# Fitting a minibinder to bacterial DNA recombination-mediator protein A

This site on bacterial DNA recombination-mediator protein A posed a problem of mixed chemistry. Its helices presented methionines, leucines and isoleucines among glutamines, a tyrosine and several charged side chains. A binder had to cover the oily surface without stranding polar groups away from water or a bonding partner.

Target sequence: MSQSLDITTIDTLTQELAAIQQTGSRRIALLGSRHVPIMHQQLIEMMSYALALAGNRIVTSGATGTNSAAIKGVMRADPNLLTVILPQSLERQPRESQEQLKQVIHLVENSENNHLSLGEASALCNREIINRCQQLICFAFHDSHTLLQSCEEAEEQRKLVTLFYFD

Starting 86-residue minibinder: MKVSEEKKKRIKKTAFRAIKFAKKAIEYYNEEQEREFLELLGDYMVRVGQILGGEDEAEKILEDFKSKKISGEEALKEMKEFLEKI

Modelled complex:
């Protein structure tokens, strides 16, 4: 019997972030919606900065939206705390993402997966990211049901899962 | 660009929450970390001003903070007052 995922609304944002800030020294996966308005990206950058300043190691993937904002925030705080794991090789990423990714100190490419569809490679990559971490933080925008399924899978793996839901 | 009254209320609510979060978070920061974080918050407030009106006021608060004309505490208070006005 799966347990219900605890979903944090934007209204509880301050309390959840303060709790995360105080725990520190965890390996945290940050994932979320690709299509996120700039205003929300700025919030994600701020939050990622704060998580890194607390001493957490941050693991995410390359892409636009949430992941790109998280990269910016962690890079501003401490680039050594950031690991980015790509589903395929760097040259398979969008050109604009490649410029950001070239600055990442701990970049992991999965070139052996270049022959897979992006969907298959991304699924393997997300599993790798989650497996490396004790906690998953999801930044959802609107009704991101796909992200909710990913959160449920991580919870089944007994990871601490925090979902920030932006509206 | 036009924004509905409902969306405006949600944006302001989120922005007030961001100020509250910043006040708690900076308790754990040294001076350089606090300044960098409050500049990020200031950039966010300018974006709020661009969407909801009052960009010039938000920009002034950020520039006054960056130039050290106001302290971080004063900047947070002025940002809150800015949100209350728009």
């Amino acid at each position: 019997m799966s347990q219900s995922l605890d979903i944090t609304t934007i209204d509880t944002l301050t309390q959840e972030l303060a709790a995360i800030q105080q725990t520190g020294s965890r390996r945290i996966a940050l994932l979320g919606s690709r299509h996120v308005p700039i205003m929300h990206q700025q919030l994600i950058e701020m939050m990622s900065y704060a998580l890194a300043l607390a001493g957490n190691r941050i693991v995410t993937s390359g892409a636009t939206g949430t992941n790109s904002a998280a990269i910016k925030g962690v890079m501003r705080a401490d680039p050594n705390l950031l690991t980015v794991i790509l589903p395929q090789s760097l040259e398979r990423q969008p050109r604009e993402s490649q410029e950001q990714l070239k600055q990442v100190i701990h970049l992991v490419e999965n070139s052996e997966n270049n022959h897979l569809s992006l969907g298959e490679a991304s699924a393997l990559c997300n599993r790798e990211i989650i497996n490396r971490c004790q906690q998953l933080i999801c930044f959802a925008f609107h009704d991101s049901h796909t992200l909710l399924q990913s959160c449920e899978e991580a919870e089944e793996q007994r990871k601490l899962v925090t979902l920030f839901y932006f509206d | 660009m036009k924004v509905s009254e409902e969306k405006k209320k949600r944006i302001k609510k989120t922005a007030f929450r961001a100020i509250k979060f910043a006040k708690k978070a900076i308790e754990y920061y040294n001076e350089e970390q606090e300044r960098e974080f409050l500049e990020l918050l200031g950039d966010y407030m300018v974006r709020v001003g661009q969407i909801l009106g009052g960009e010039d006021e938000a920009e002034k608060i950020l520039e006054d903070f960056k130039s050290k004309k106001i302290s971080g505490e004063e900047a947070l208070k002025e940002m809150k007052e800015f949100l209350e006005k728009i």

All structures and binding effects here were computational predictions, with no experimental measurements behind them. Each variant was made from and compared with the parent sequence, meaning the best design up to that point. Substitutions were always in the binder.

## Tyr29→Asn

Tyr29, in the loop between the binder's first two helices, rested against target Leu53. Its replacement by asparagine was strongly disfavored by the calculation. The variant could not be placed reliably on the target, so its contacts were unknown. A small amide was probably a poor substitute for an aromatic ring covering leucine.

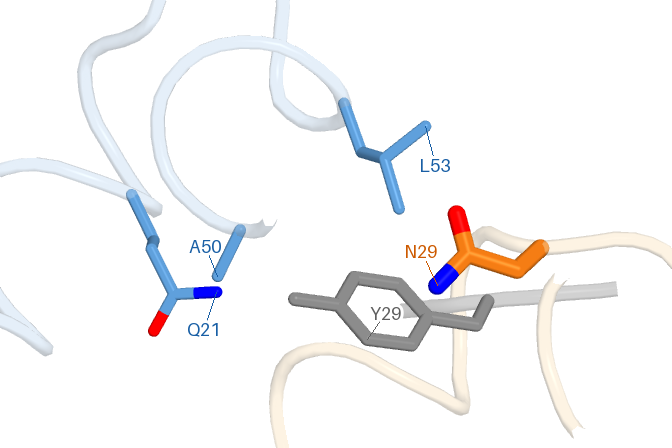
Tyr29→Asn, with the old side chain in gray, the new one in orange, and target Gln21, Ala50 and Leu53 in blue. Throughout, dashed lines are the polar contacts of just the one model drawn; a bond that most other predictions lack is treated as absent in the text.

## Tyr44→Glu

On binder helix 2, Tyr44 lay against target Met39, Gln42 and Leu43. The calculation strongly disfavored glutamate here, and no dependable binding arrangement emerged. Removing a broad ring and bringing a negative charge to a largely nonpolar patch likely cost both packing and hydration.

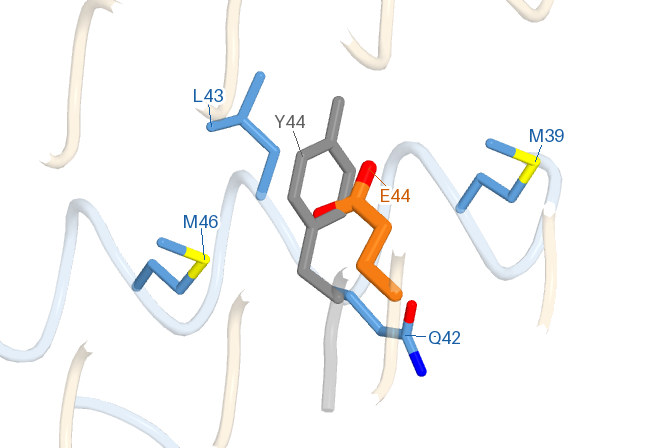
Tyr44→Glu beside target Met39, Gln42, Leu43 and Met46.

## Ile51→Asn

Farther along helix 2, Ile51 touched target Met39. Asparagine was favored by the calculation and entered the parent sequence. It touched the same methionine, so the contacts did not explain the gain. An amide may have suited a position partly exposed to water.

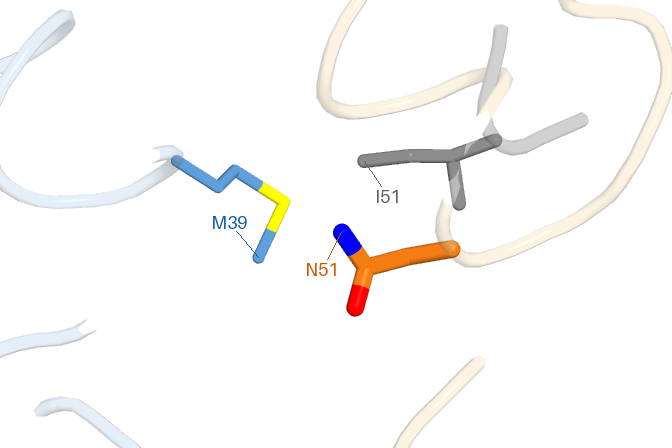
Ile51→Asn next to target Met39.

## Glu36→Gln

Glu36 on helix 2 formed a hydrogen bond with target Tyr49. The calculation was indifferent to glutamine, and glutamate stayed. Gln36 lay against target Tyr49 and Arg76 and hydrogen-bonded to the latter. The backbone of binder Gln33 gained a hydrogen bond to Tyr49, while binder Phe37 lost contact with target Ala50. These exchanges apparently balanced out.

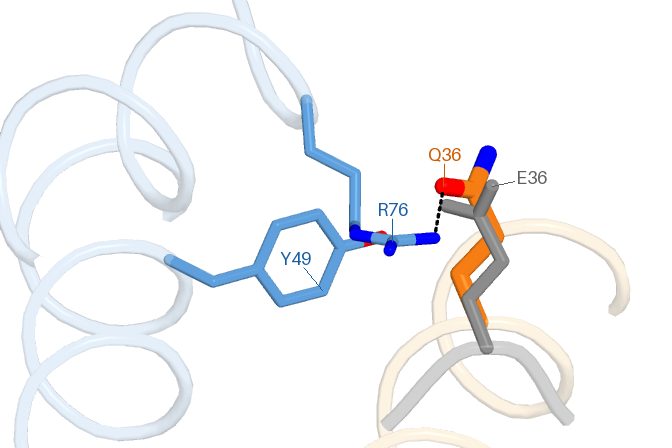
Glu36→Gln with target Tyr49 and Arg76.

## Arg17→Met + Leu41→Arg

Arg17 on helix 1 touched target Ile10, and Leu41 on helix 2 touched target Met46. Together the substitutions were strongly disfavored, leaving no trustworthy model of the complex. Placing charged arginine against methionine was a plausible cause, although neither change was tested alone.

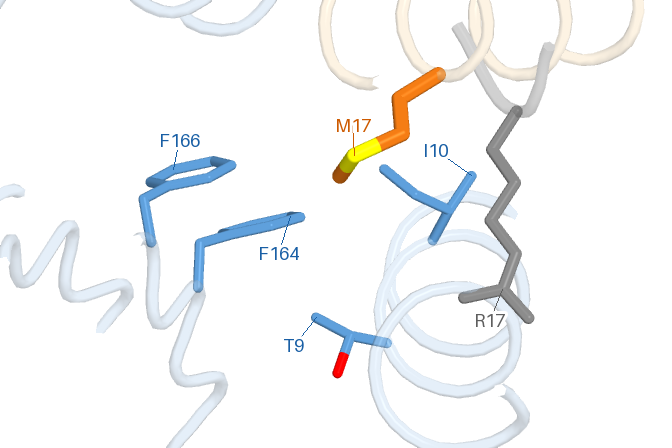
Arg17→Met near target Thr9, Ile10, Phe164 and Phe166.

## Tyr29→Asn + Asn51→Val

This variant altered the loop tyrosine on target Leu53 and the helix 2 asparagine on target Met39. It was heavily disfavored by the calculation, and its position on the target was uncertain. Because Tyr29→Asn had behaved similarly alone, losing the ring was probably sufficient. Valine's own effect remained unknown.

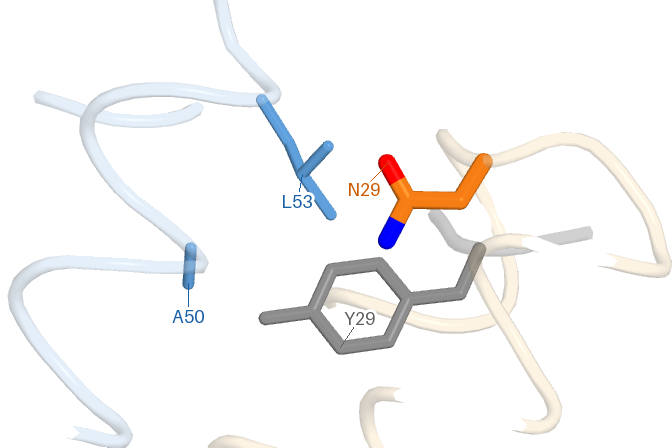
Tyr29→Asn facing target Ala50 and Leu53.

## Tyr28→Ser

At the end of helix 1, Tyr28 leaned on target Gln21 in the parent sequence. The calculation favored serine, which was carried forward alongside Asn51. Ser28 made no persistent contact with the target, so the benefit was presumably indirect. Removing the bulky ring may have freed Gln21 for binder Tyr29, which hydrogen-bonded to it in later models.

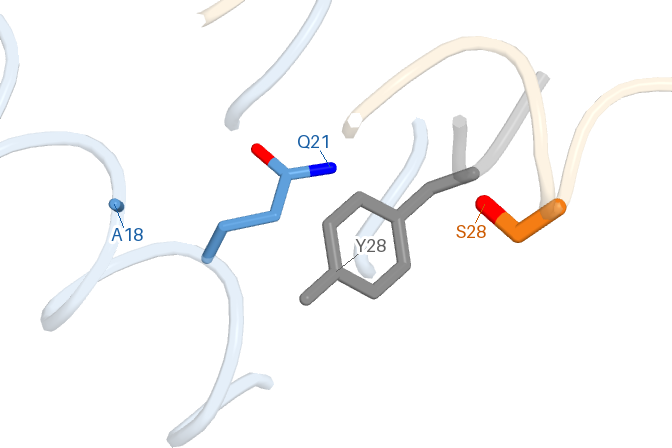
Tyr28→Ser near target Ala18 and Gln21.

## Arg47→Ser

Arg47 on helix 2 stretched across target Ile38 and Met39. Serine was neither favored nor disfavored, and was not adopted. It kept the Met39 contact and traded Ile38 for a hydrogen bond to target Gln42, while binder Glu36 lost its salt bridge to target Arg76. The long, charged side chain seemed dispensable.

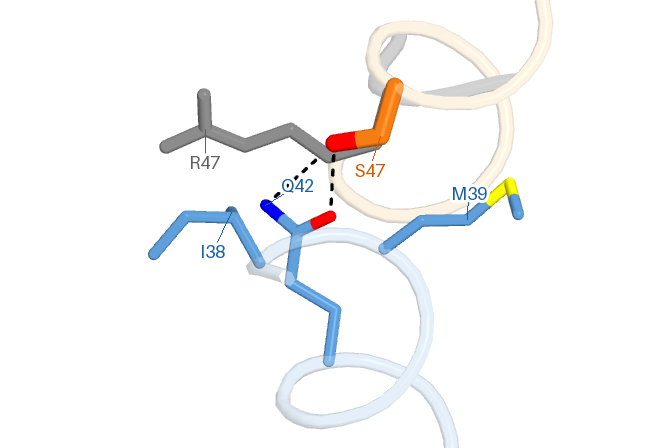
Arg47→Ser with target Ile38, Met39 and Gln42.

## Lys68→Gly

Lys68 sat in a binder loop with no lasting target contact. Glycine was disfavored by the calculation. It made no steady contact either, but the salt bridge between binder Glu36 and target Arg76 disappeared. That loss had been tolerated with Arg47→Ser, so added backbone flexibility was perhaps the better explanation.

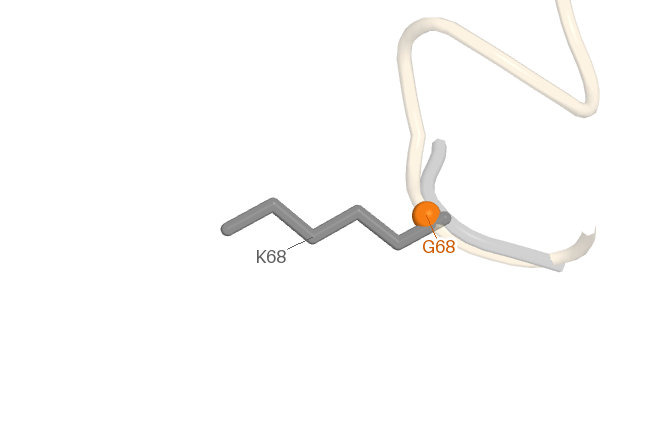
Lys68→Gly, with no target residue near enough to be drawn.

## Lys7→Arg + Arg17→Ala

Both positions lay on helix 1, where Lys7 had no regular target partner and Arg17 now touched target Asp11. The pair was favored, and both substitutions joined the parent sequence. Arg7 only grazed target Met39 and Asp167, while Ala17 settled against target Ile10. Small, helix-friendly alanine plausibly suited that nonpolar neighbor, but the gain could not be assigned to either change.

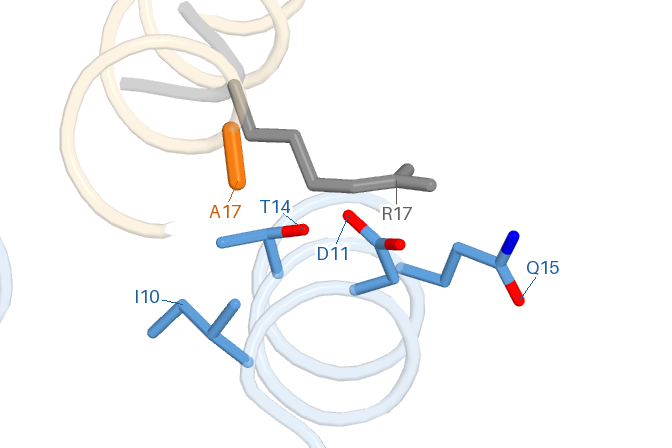
Arg17→Ala beside target Ile10, Asp11, Thr14 and Gln15.

## Leu40→Phe + Arg47→Val

On helix 2, Leu40 nestled among target Glu45, Met46, Tyr49 and Arg76, while Arg47 covered target Ile38 and Met39. The calculation strongly disfavored this combination. Phe40 kept leucine's neighbors, and Val47 retained only Met39. Elsewhere, binder Thr14 parted from target Ile10, binder Phe21 parted from target Thr14, and binder Tyr29 lost its hydrogen bond to target Gln21. The larger ring may have tilted the binder, though valine, a poorer helix former, could have contributed.

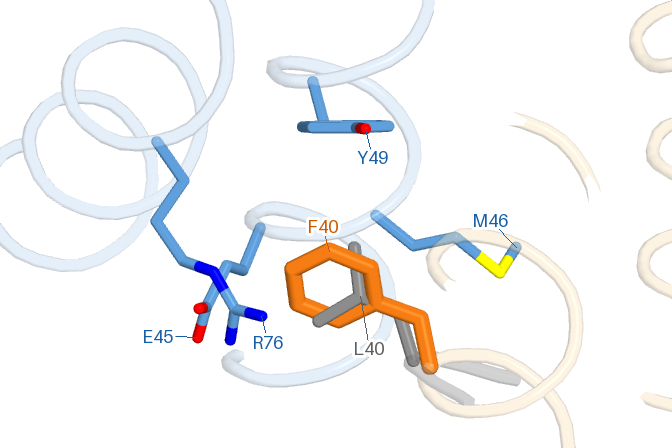
Leu40→Phe among target Glu45, Met46, Tyr49 and Arg76.

## Arg10→Tyr

Arg10 on helix 1 made a salt bridge with target Asp167. Tyrosine left the prediction essentially unchanged, so arginine stayed. Tyr10 lay against Asp167, and both it and binder Arg7 hydrogen-bonded to that residue's backbone. Binder Phe21 reached target Met47, and the backbone of binder Asp43 hydrogen-bonded to target Gln42, but binder Val48 and Asn51 left target Met39. The new interactions seemingly offset the lost ones.

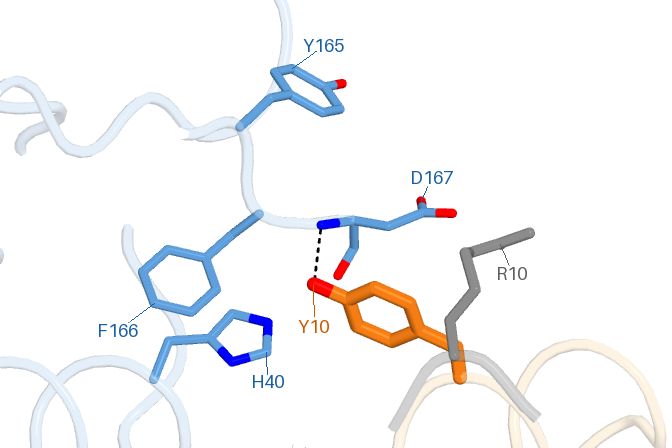
Arg10→Tyr near target His40, Tyr165, Phe166 and Asp167.

## Ala18→Phe + Gln33→Asn

Ala18 on helix 1 just brushed target Leu43 and Met46, and Gln33 on helix 2 touched target Leu53. The calculation showed no real preference, and neither substitution was kept. Phe18 reached target Leu17, Leu43, Met46 and Met47, while Asn33 retained Leu53 and hydrogen-bonded to target Tyr49. However, binder Thr14 and Ala17 moved from target Ile10 to Leu13, and binder Lys20 replaced Phe21 against target Thr14. Filling one space may have displaced equally useful packing.

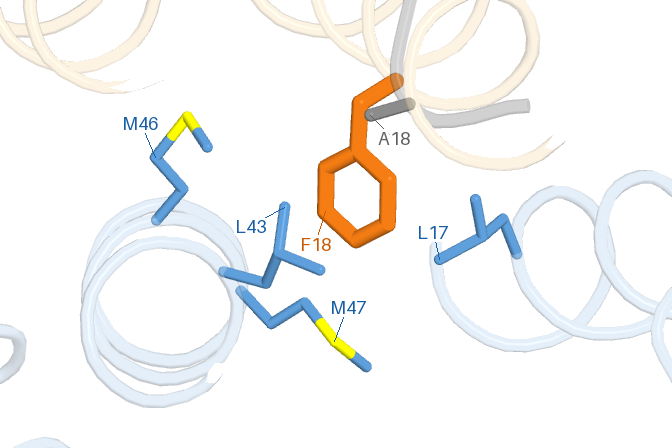
Ala18→Phe among target Leu17, Leu43, Met46 and Met47.

## Ala17→Leu + Glu36→Ser

Ala17 on helix 1 touched target Ile10, while Glu36 on helix 2 lay against target Tyr49 and hydrogen-bonded to it. This variant was disfavored by the calculation. Leu17 met target Asp11 instead, and Ser36 hydrogen-bonded to target Arg76. Binder Tyr29 lost its bond to target Gln21, and binder Val48 and Asn51 slipped off target Met39. Either leucine beside a charge or the retreat from Tyr49 could have been responsible.

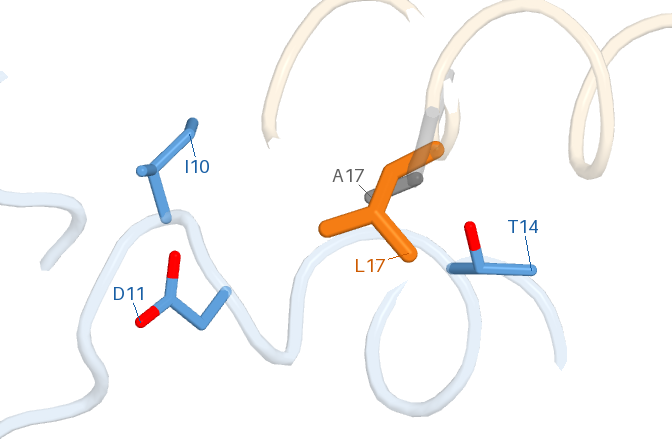
Ala17→Leu with target Ile10, Asp11 and Thr14.

## Arg47→Glu

This substitution reversed the charge of the helix 2 residue spanning target Ile38 and Met39. The calculation treated it as about equal to the parent sequence, which was retained. Glu47 touched both residues too, suggesting that its carbon stem could supply the contact regardless of the charge at its tip.

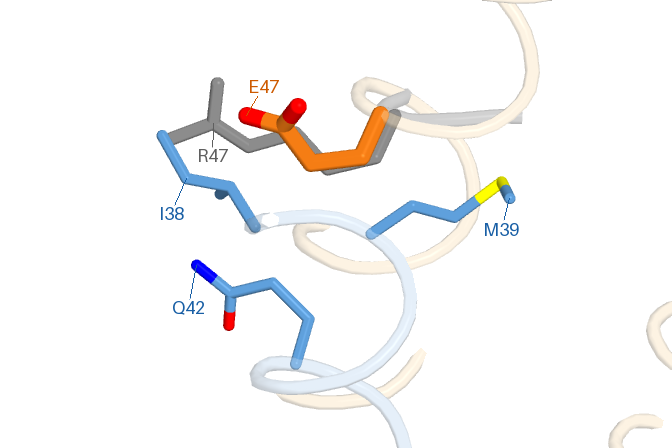
Arg47→Glu beside target Ile38, Met39 and Gln42.

## Phe21→Asp

From helix 1, Phe21 reached target Thr14, Leu17, Gln21 and Ala50. The calculation disfavored aspartate, which exchanged that packing for a hydrogen bond to the backbone of target Ala18. Binder Ala17 shifted from target Ile10 to Thr14, and binder Tyr29 lost its bond to target Gln21. A short carboxylate probably could not replace the ring's nonpolar coverage.

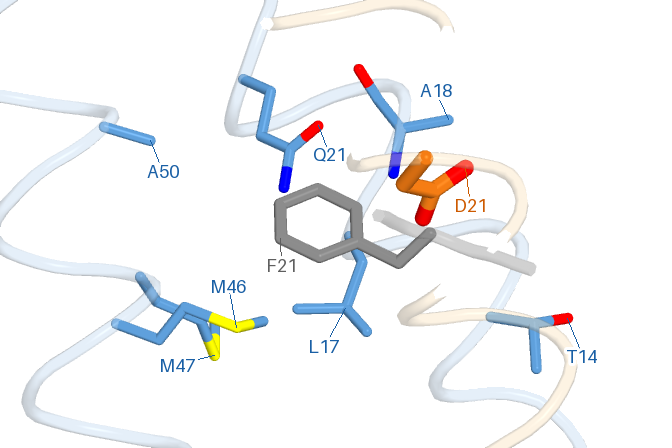
Phe21→Asp with surrounding target residues, including Thr14, Leu17, Ala18, Gln21 and Ala50.

## Arg47→Ser alongside Arg7 and Ala17

Serine again replaced the arginine lying over target Ile38 and Met39, now in a parent sequence carrying Arg7 and Ala17. The calculation favored neither version, so Arg47 remained. As before, Ser47 touched Met39 and hydrogen-bonded to target Gln42, apparently an even trade for the lost packing.

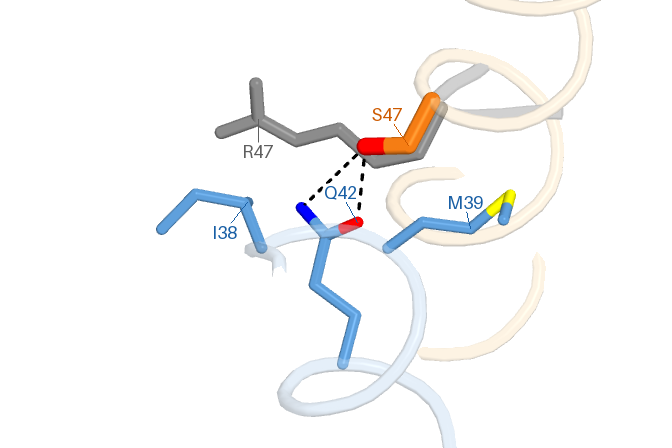
Arg47→Ser facing target Ile38, Met39 and Gln42.

## The resulting design and the target's preferences

The best design carried Lys7→Arg + Arg17→Ala + Tyr28→Ser + Ile51→Asn. It was strongly favored by the calculation over the starting binder, and its interface was predicted with confidence.

Final sequence: MKVSEERKKRIKKTAFAAIKFAKKAIESYNEEQEREFLELLGDYMVRVGQNLGGEDEAEKILEDFKSKKISGEEALKEMKEFLEKI

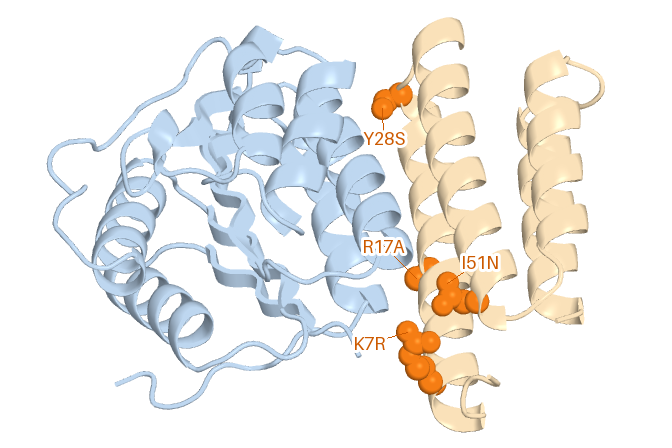
The final complex, with the target in pale blue, the binder in pale orange, and side chains differing from the start as orange spheres.

The predictions favored keeping aromatic side chains at three binder positions: Phe21 against target Leu17 and Ala50, Tyr29 against target Leu53 and Gln21, and Tyr44 against target Met39 and Leu43. Binder Phe37, Leu40 and Leu41 completed the nonpolar cover around target Met46, although none was varied alone.

Around this core, the predictions favored asparagine at binder position 51, serine at 28, and alanine at 17 together with arginine at 7. Particular charges seemed less important, since position 10 accepted arginine or tyrosine, 36 accepted glutamate or glutamine, and 47 accepted arginine, serine or glutamate. Extra contacts alone did not guarantee better predicted binding.

The clearest changes to avoid were small polar or acidic replacements for the three aromatics, and glycine at loop position 68. More tentatively, because the evidence came from paired substitutions, the predictions favored keeping leucine over a bulky ring at 40 or a charge at 41, and keeping Ala17 with Glu36 over leucine with serine.